Fitting an antibody to a charged surface on a DUF3343 protein

A protein surface rich in lysine, arginine and carboxylates is comfortable in water, and a binder must compensate for the water it displaces with well-placed hydrogen bonds, complementary charges and close packing. This was the problem posed by a site on the DUF3343 domain-containing protein from Proteinivorax. All structures and binding outcomes described here were computed, not measured.

The target sequence: MKKKLLITFPTTYDSIKAEEVLKQHDVSLRVRPVPREISSDCGLAIQCELDIEEQALRFLKENEVEVEGIHYI

The starting antibody Fv: VH: EVQLVESGGVVVQPGGSLRLSCAASGFTFSDKFMSWVRQAPGKGLEWVSLISRKGQYTYYADSVKGRFTISRDNSKNSLYLQMSSLRAEDTALYYCASHRKDDFGYRPKGMDVWGKGTTVTVSS VL: DIQMTQSPSSLSASVGDRVTITCQASQVIDDDLNWYQQKPGKAPKLLIYDATKLQTGVPSRFSGSGSGTDFTFTISSLQPEDIATYYCQQNDDYPWTFGPGTKVDIK

Numbering is sequential along each chain. Antibody residues are marked heavy or light, and all others belong to the target. At the start, CDR-H2 surrounded D26, CDR-H3 lay against L29 and R30, and light-chain aspartates paired with K3 and R30.

Predicted affinity following heavy Y106S and light Q27E turned out higher than at the start. In CDR-H3, serine preserved the tyrosine's packing against K23 and L29 and its backbone hydrogen bond to L29. In CDR-L1, glutamate turned a glancing contact with K3 into a salt bridge. That charge pair may have helped, though neither change was tested alone. Both were carried forward.

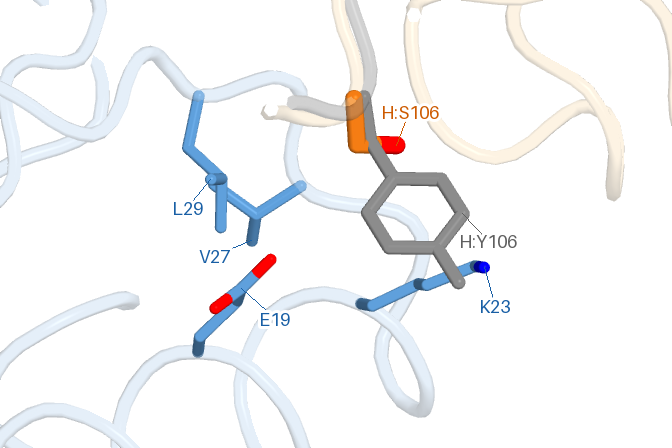
Heavy Y106S near E19, K23, V27 and L29, with the old side chain gray, the new one orange and target residues blue. Dashes in these pictures mark polar contacts in a single prediction; the description keeps to bonds found in a majority of the models.

Computationally, the design carrying heavy Q56N, Y57R, K101N and R107Q bound far less favorably than the best design so far. In CDR-H2, heavy N56 added a hydrogen bond to D26, but heavy R57 gave up the tyrosine's packing against D26, V27 and Q55. In CDR-H3, heavy Q107 lost L29, while heavy 101 stayed off the target. Lost packing was a plausible cause.

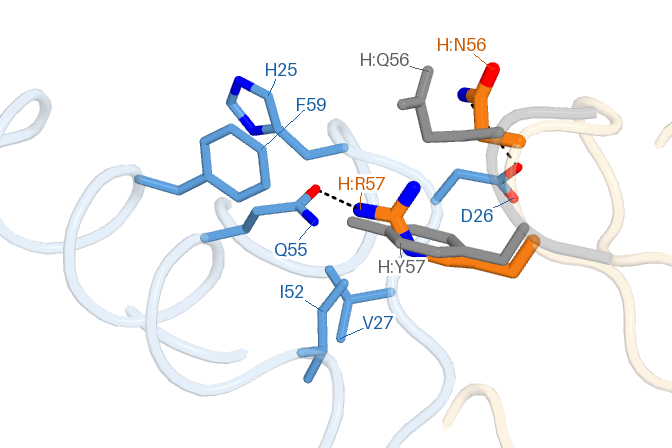
Heavy Y57R and Q56N beside D26, V27, I52 and Q55.

With the best design so far as the baseline, heavy S52M and light D92L sharply lowered predicted affinity. The CDR-H2 serine had hydrogen-bonded to D26, and the CDR-L3 aspartate had made a backbone hydrogen bond to K4. The variant could not be placed reliably, so its contacts were unknown.

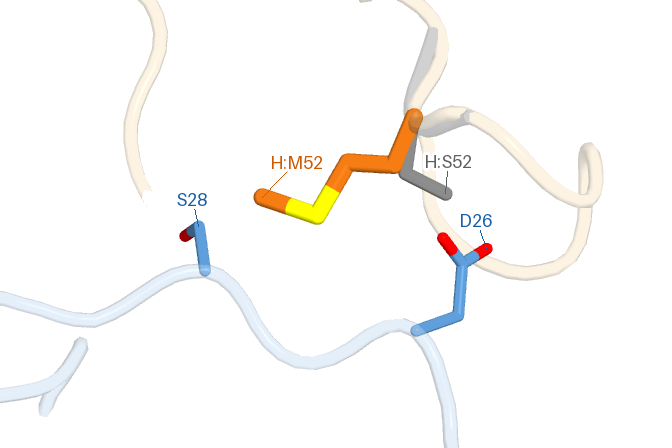
Heavy S52M near D26 and S28, with the variant overlaid on the earlier pose.

The design with heavy Y59D was a much weaker predicted hit than the best so far. This CDR-H2 tyrosine had only brushed E49 and D51, and aspartate made no lasting contact. Placing a negative charge near those carboxylates was probably unfavorable.

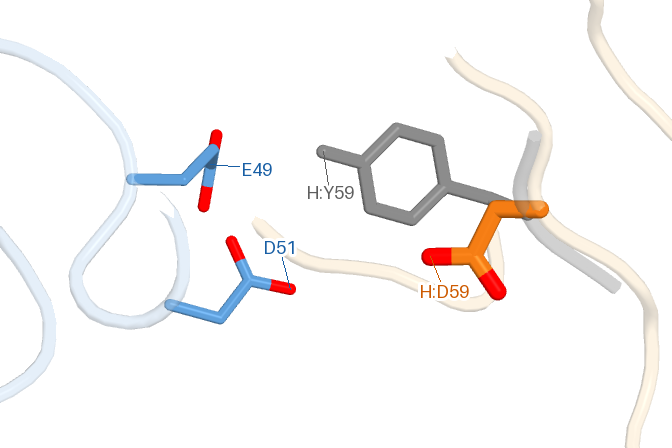
Heavy Y59D near E49 and D51.

With heavy Q56K and R107W plus light E27Q and N91F, the modelled grip loosened relative to the best design so far. Heavy K56 kept the D26 contacts, heavy W107 spread onto S28 and E49, and light F91 gained a backbone hydrogen bond to R30. However, salt bridges from light 27 to K3 and light D31 to R30 disappeared, as did light Y94's packing against E49. These losses may have outweighed the gains, which included a bridge from light D93 to K2.

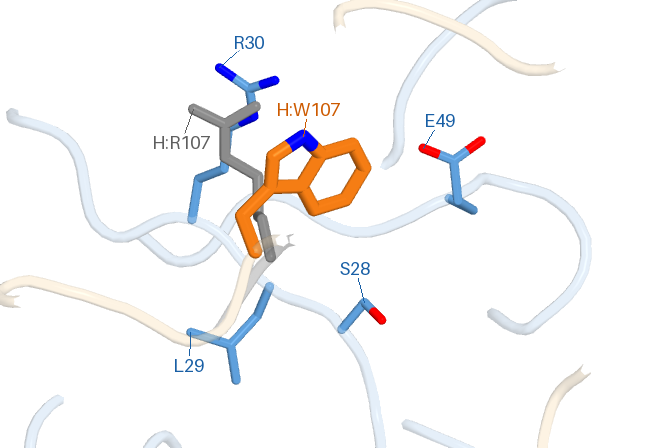
Heavy R107W beside S28, L29, R30 and E49.

Predicted affinity after heavy Y57I turned out far below that of the best design so far. Isoleucine still touched the nonpolar V27 and I52, but lost the packing on D26 and Q55 and the hydrogen bond to Q55. New contacts elsewhere did not compensate, suggesting that tyrosine's reach and polar tip mattered.

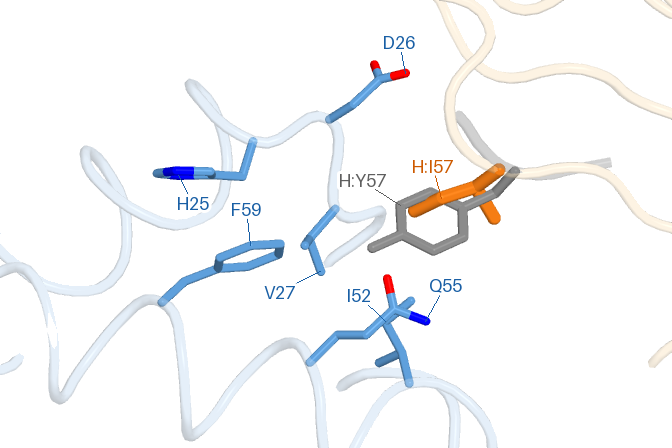
Heavy Y57I among D26, V27, I52 and Q55.

Computationally, the binder carrying heavy S52H bound much less favorably than the best design so far. Histidine bonded to the backbone of D26 and leaned on S28. Although heavy R53 gained a salt bridge to D26, heavy G55 and Q56 lost their backbone hydrogen bonds to it, and heavy F33 left S28. The ring probably crowded a loop that had fitted closely around the aspartate.

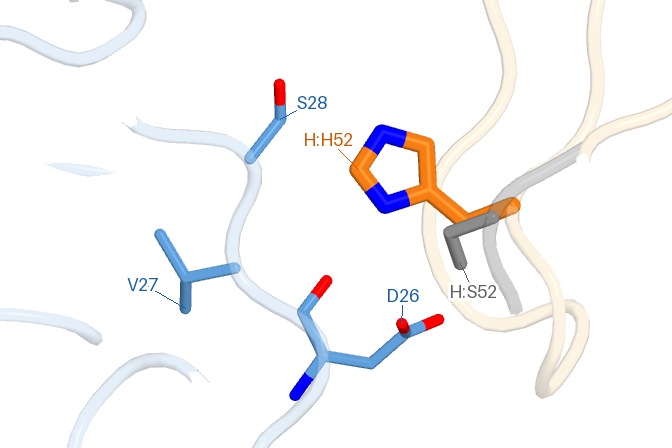
Heavy S52H beside D26, V27 and S28.

Against the best design so far, light D93F raised predicted affinity. The CDR-L3 aspartate had sat near the similarly charged E49, whereas phenylalanine lay against K2, K3 and K4. Light D92 also gained a salt bridge to K4, and light Y94 a backbone hydrogen bond to K2. The change likely relieved repulsion while exploiting the hydrocarbon stems of the lysines, and it was kept.

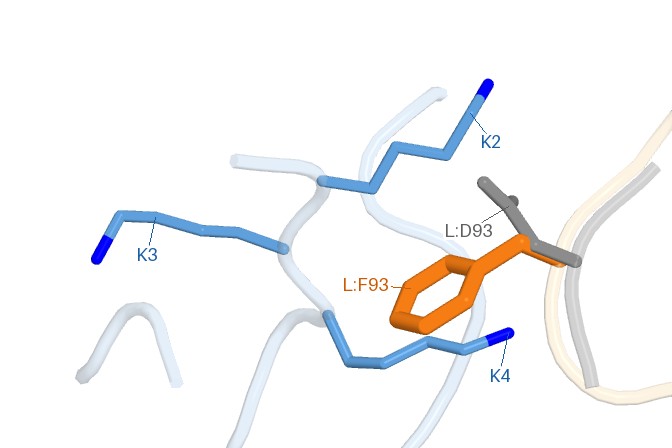
Light D93F beside K2, K3 and K4.

The design with heavy P108G and light E27Q was a far weaker predicted hit than this new best. The CDR-H3 proline's faint contact with S28 vanished, while light Q27 retained the glutamate's hydrogen bond to the K2 backbone and added packing on M1. These contacts did not explain the drop, though glycine may have made the loop too flexible.

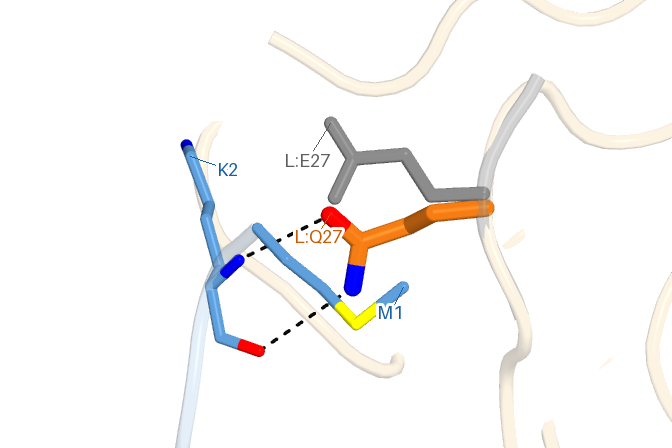
Light E27Q near M1 and K2.

The modelled grip of the heavy F104L variant neither tightened nor loosened appreciably against the best design so far. This CDR-H3 phenylalanine had only grazed E19 and V31, and leucine grazed E19, consistent with a peripheral position. The change was not adopted here.

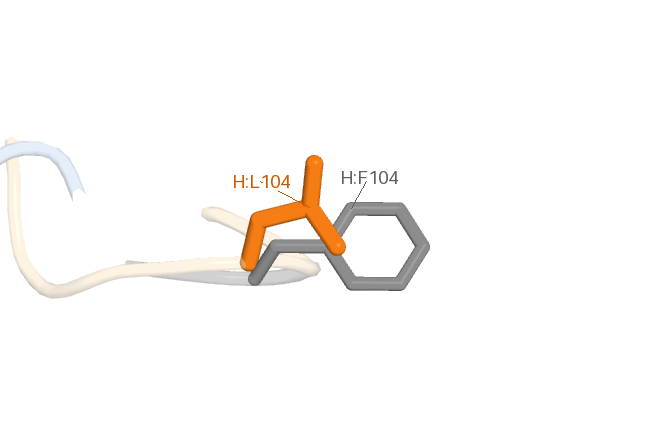
Heavy F104L, with no target residue near enough to draw.

Predicted affinity following heavy R107Q was essentially unchanged from the best design so far. Glutamine kept the packing on L29 and R30 and replaced a like-charge encounter with a hydrogen bond to R30. Heavy K109 then sat near R30, perhaps restoring the repulsion. The arginine stayed.

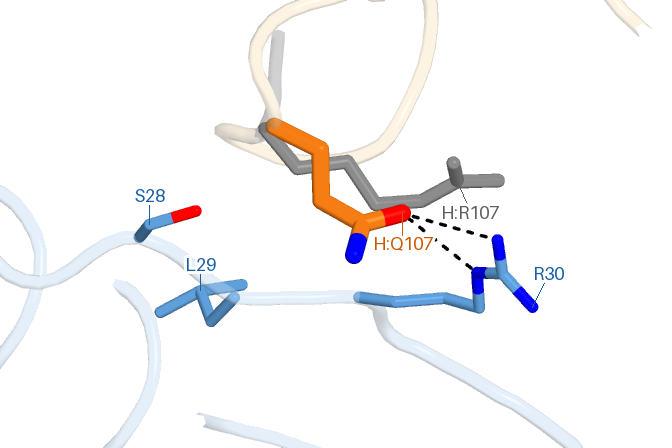
Heavy R107Q beside S28, L29 and R30.

Computationally, the design carrying heavy G55V, Y57A and F104I with light D30N bound far less favorably than the best so far. Heavy G55 had bonded to D26 through its backbone, heavy Y57 had covered D26, V27 and I52, and light D30 had paired with R30, while heavy F104 was marginal. No trustworthy binding arrangement emerged, and blame could not be divided among the changes.

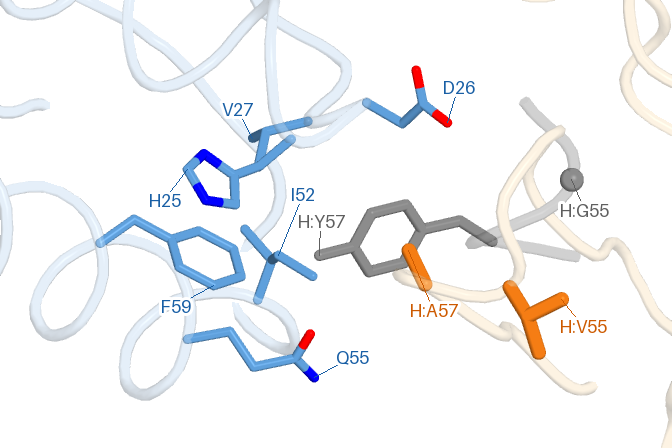
Heavy Y57A and G55V with D26, V27, I52 and Q55.

With the best design so far as the baseline, heavy F33Y kept predicted affinity about level. Either ring in this CDR-H1 position rested on S28, and the added hydroxyl found no target partner. Phenylalanine was retained.

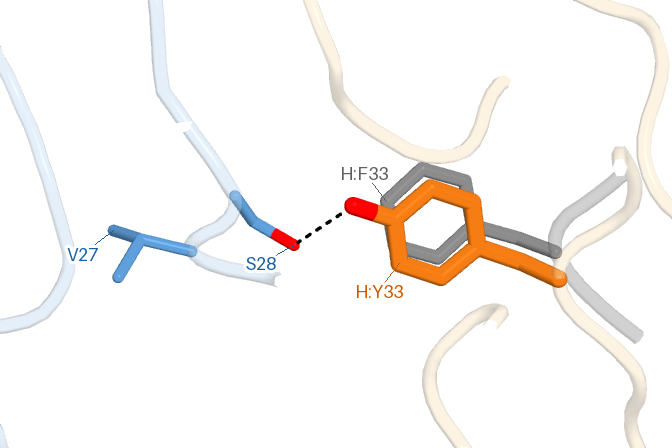
Heavy F33Y near V27 and S28.

The binder with heavy S52E was a much weaker predicted hit than the best design so far. The serine's hydrogen bond to D26 disappeared and the antibody shifted, separating heavy K54 from D26 and heavy F33 from S28. Charge repulsion may have contributed, but the similar result with histidine suggested a shortage of room too.

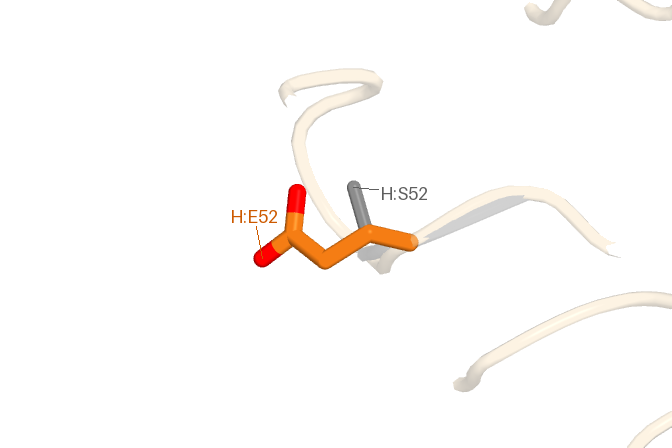
Heavy S52E, with the old binder overlaid on the variant's pose and no target residue near enough to draw.

The modelled grip of the light Y94F variant loosened greatly relative to the best design so far. The CDR-L3 tyrosine had packed against E49 and made a backbone hydrogen bond to K2. The variant bound in a different pose, with phenylalanine against V31 and P33. The contacts did not reveal why removing a hydroxyl mattered so much.

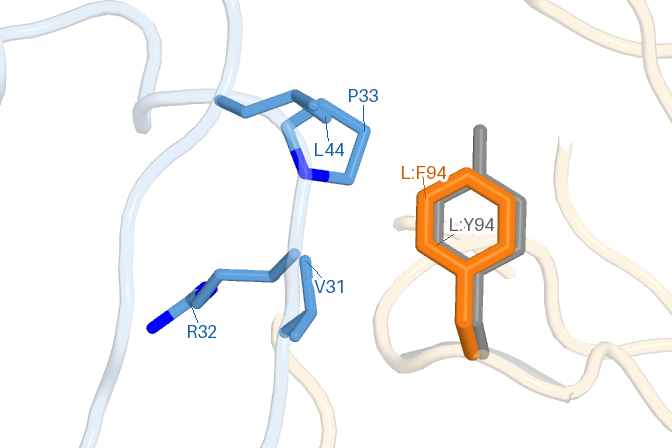
Light Y94F near V31, R32, P33 and L44, with the old binder overlaid on the variant's pose.

Predicted affinity following heavy Q56H, F104L and K109H with light D32G turned out higher than for the best design so far. Heavy H56 preserved the existing D26 contacts and added a hydrogen bond. Heavy L104 remained peripheral and heavy H109 made no stable contact. Light G32 lost a faint touch on R30, and light D92 lost its salt bridge to K4. The added bond may have helped, but the changes were kept as a group and none could be credited alone.

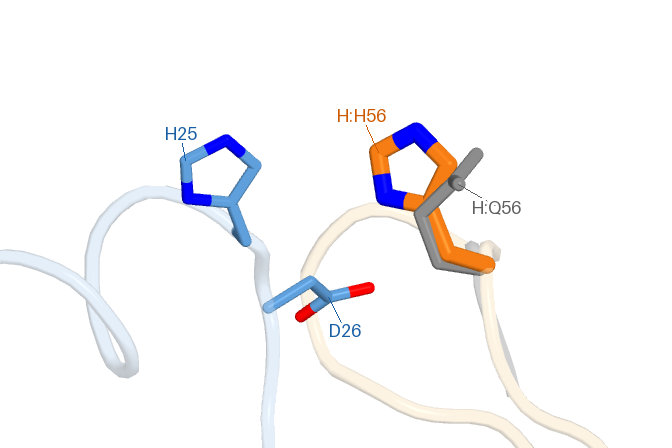
Heavy Q56H beside H25 and D26.

The best design overall combined heavy Q56H, F104L, Y106S and K109H with light Q27E, D32G and D93F. It had a confidently modelled interface and was predicted to bind far better than the start.

Its sequence: VH: EVQLVESGGVVVQPGGSLRLSCAASGFTFSDKFMSWVRQAPGKGLEWVSLISRKGHYTYYADSVKGRFTISRDNSKNSLYLQMSSLRAEDTALYYCASHRKDDLGSRPHGMDVWGKGTTVTVSS VL: DIQMTQSPSSLSASVGDRVTITCQASEVIDDGLNWYQQKPGKAPKLLIYDATKLQTGVPSRFSGSGSGTDFTFTISSLQPEDIATYYCQQNDFYPWTFGPGTKVDIK

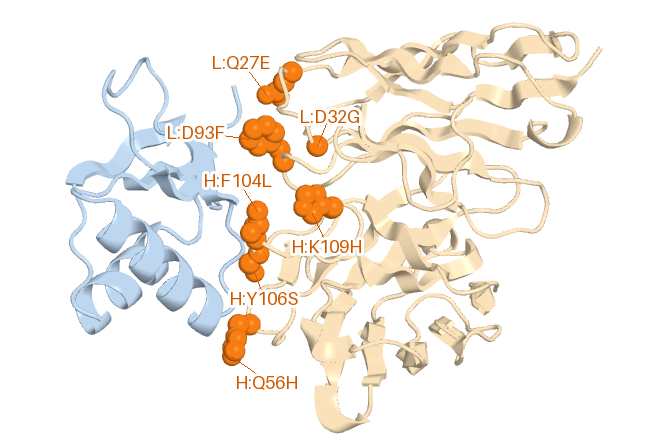
The final complex, with the target pale blue, the binder pale orange and side chains that differ from the start as orange spheres.

The predictions favored a CDR-H2 loop closed around D26, with backbone hydrogen bonds from heavy 53 to 56, a small serine at heavy 52, and room for histidine at heavy 56. They preferred tyrosine at heavy 57 to cover V27 and I52, at heavy 59 beside D51, and at light 94 against E49. Serine sufficed at heavy 106 for backbone pairing with L29. In the favored design, acidic light 30 and 31 faced R30, light E27 met the target's N-terminus, and an aromatic light 93 lay along its lysines. Heavy 33, 104 and 107 tolerated the single changes tried. The predictions argued against bulk at heavy 52, carboxylates near E49 and D51, and replacing the tyrosines at heavy 57 or light 94.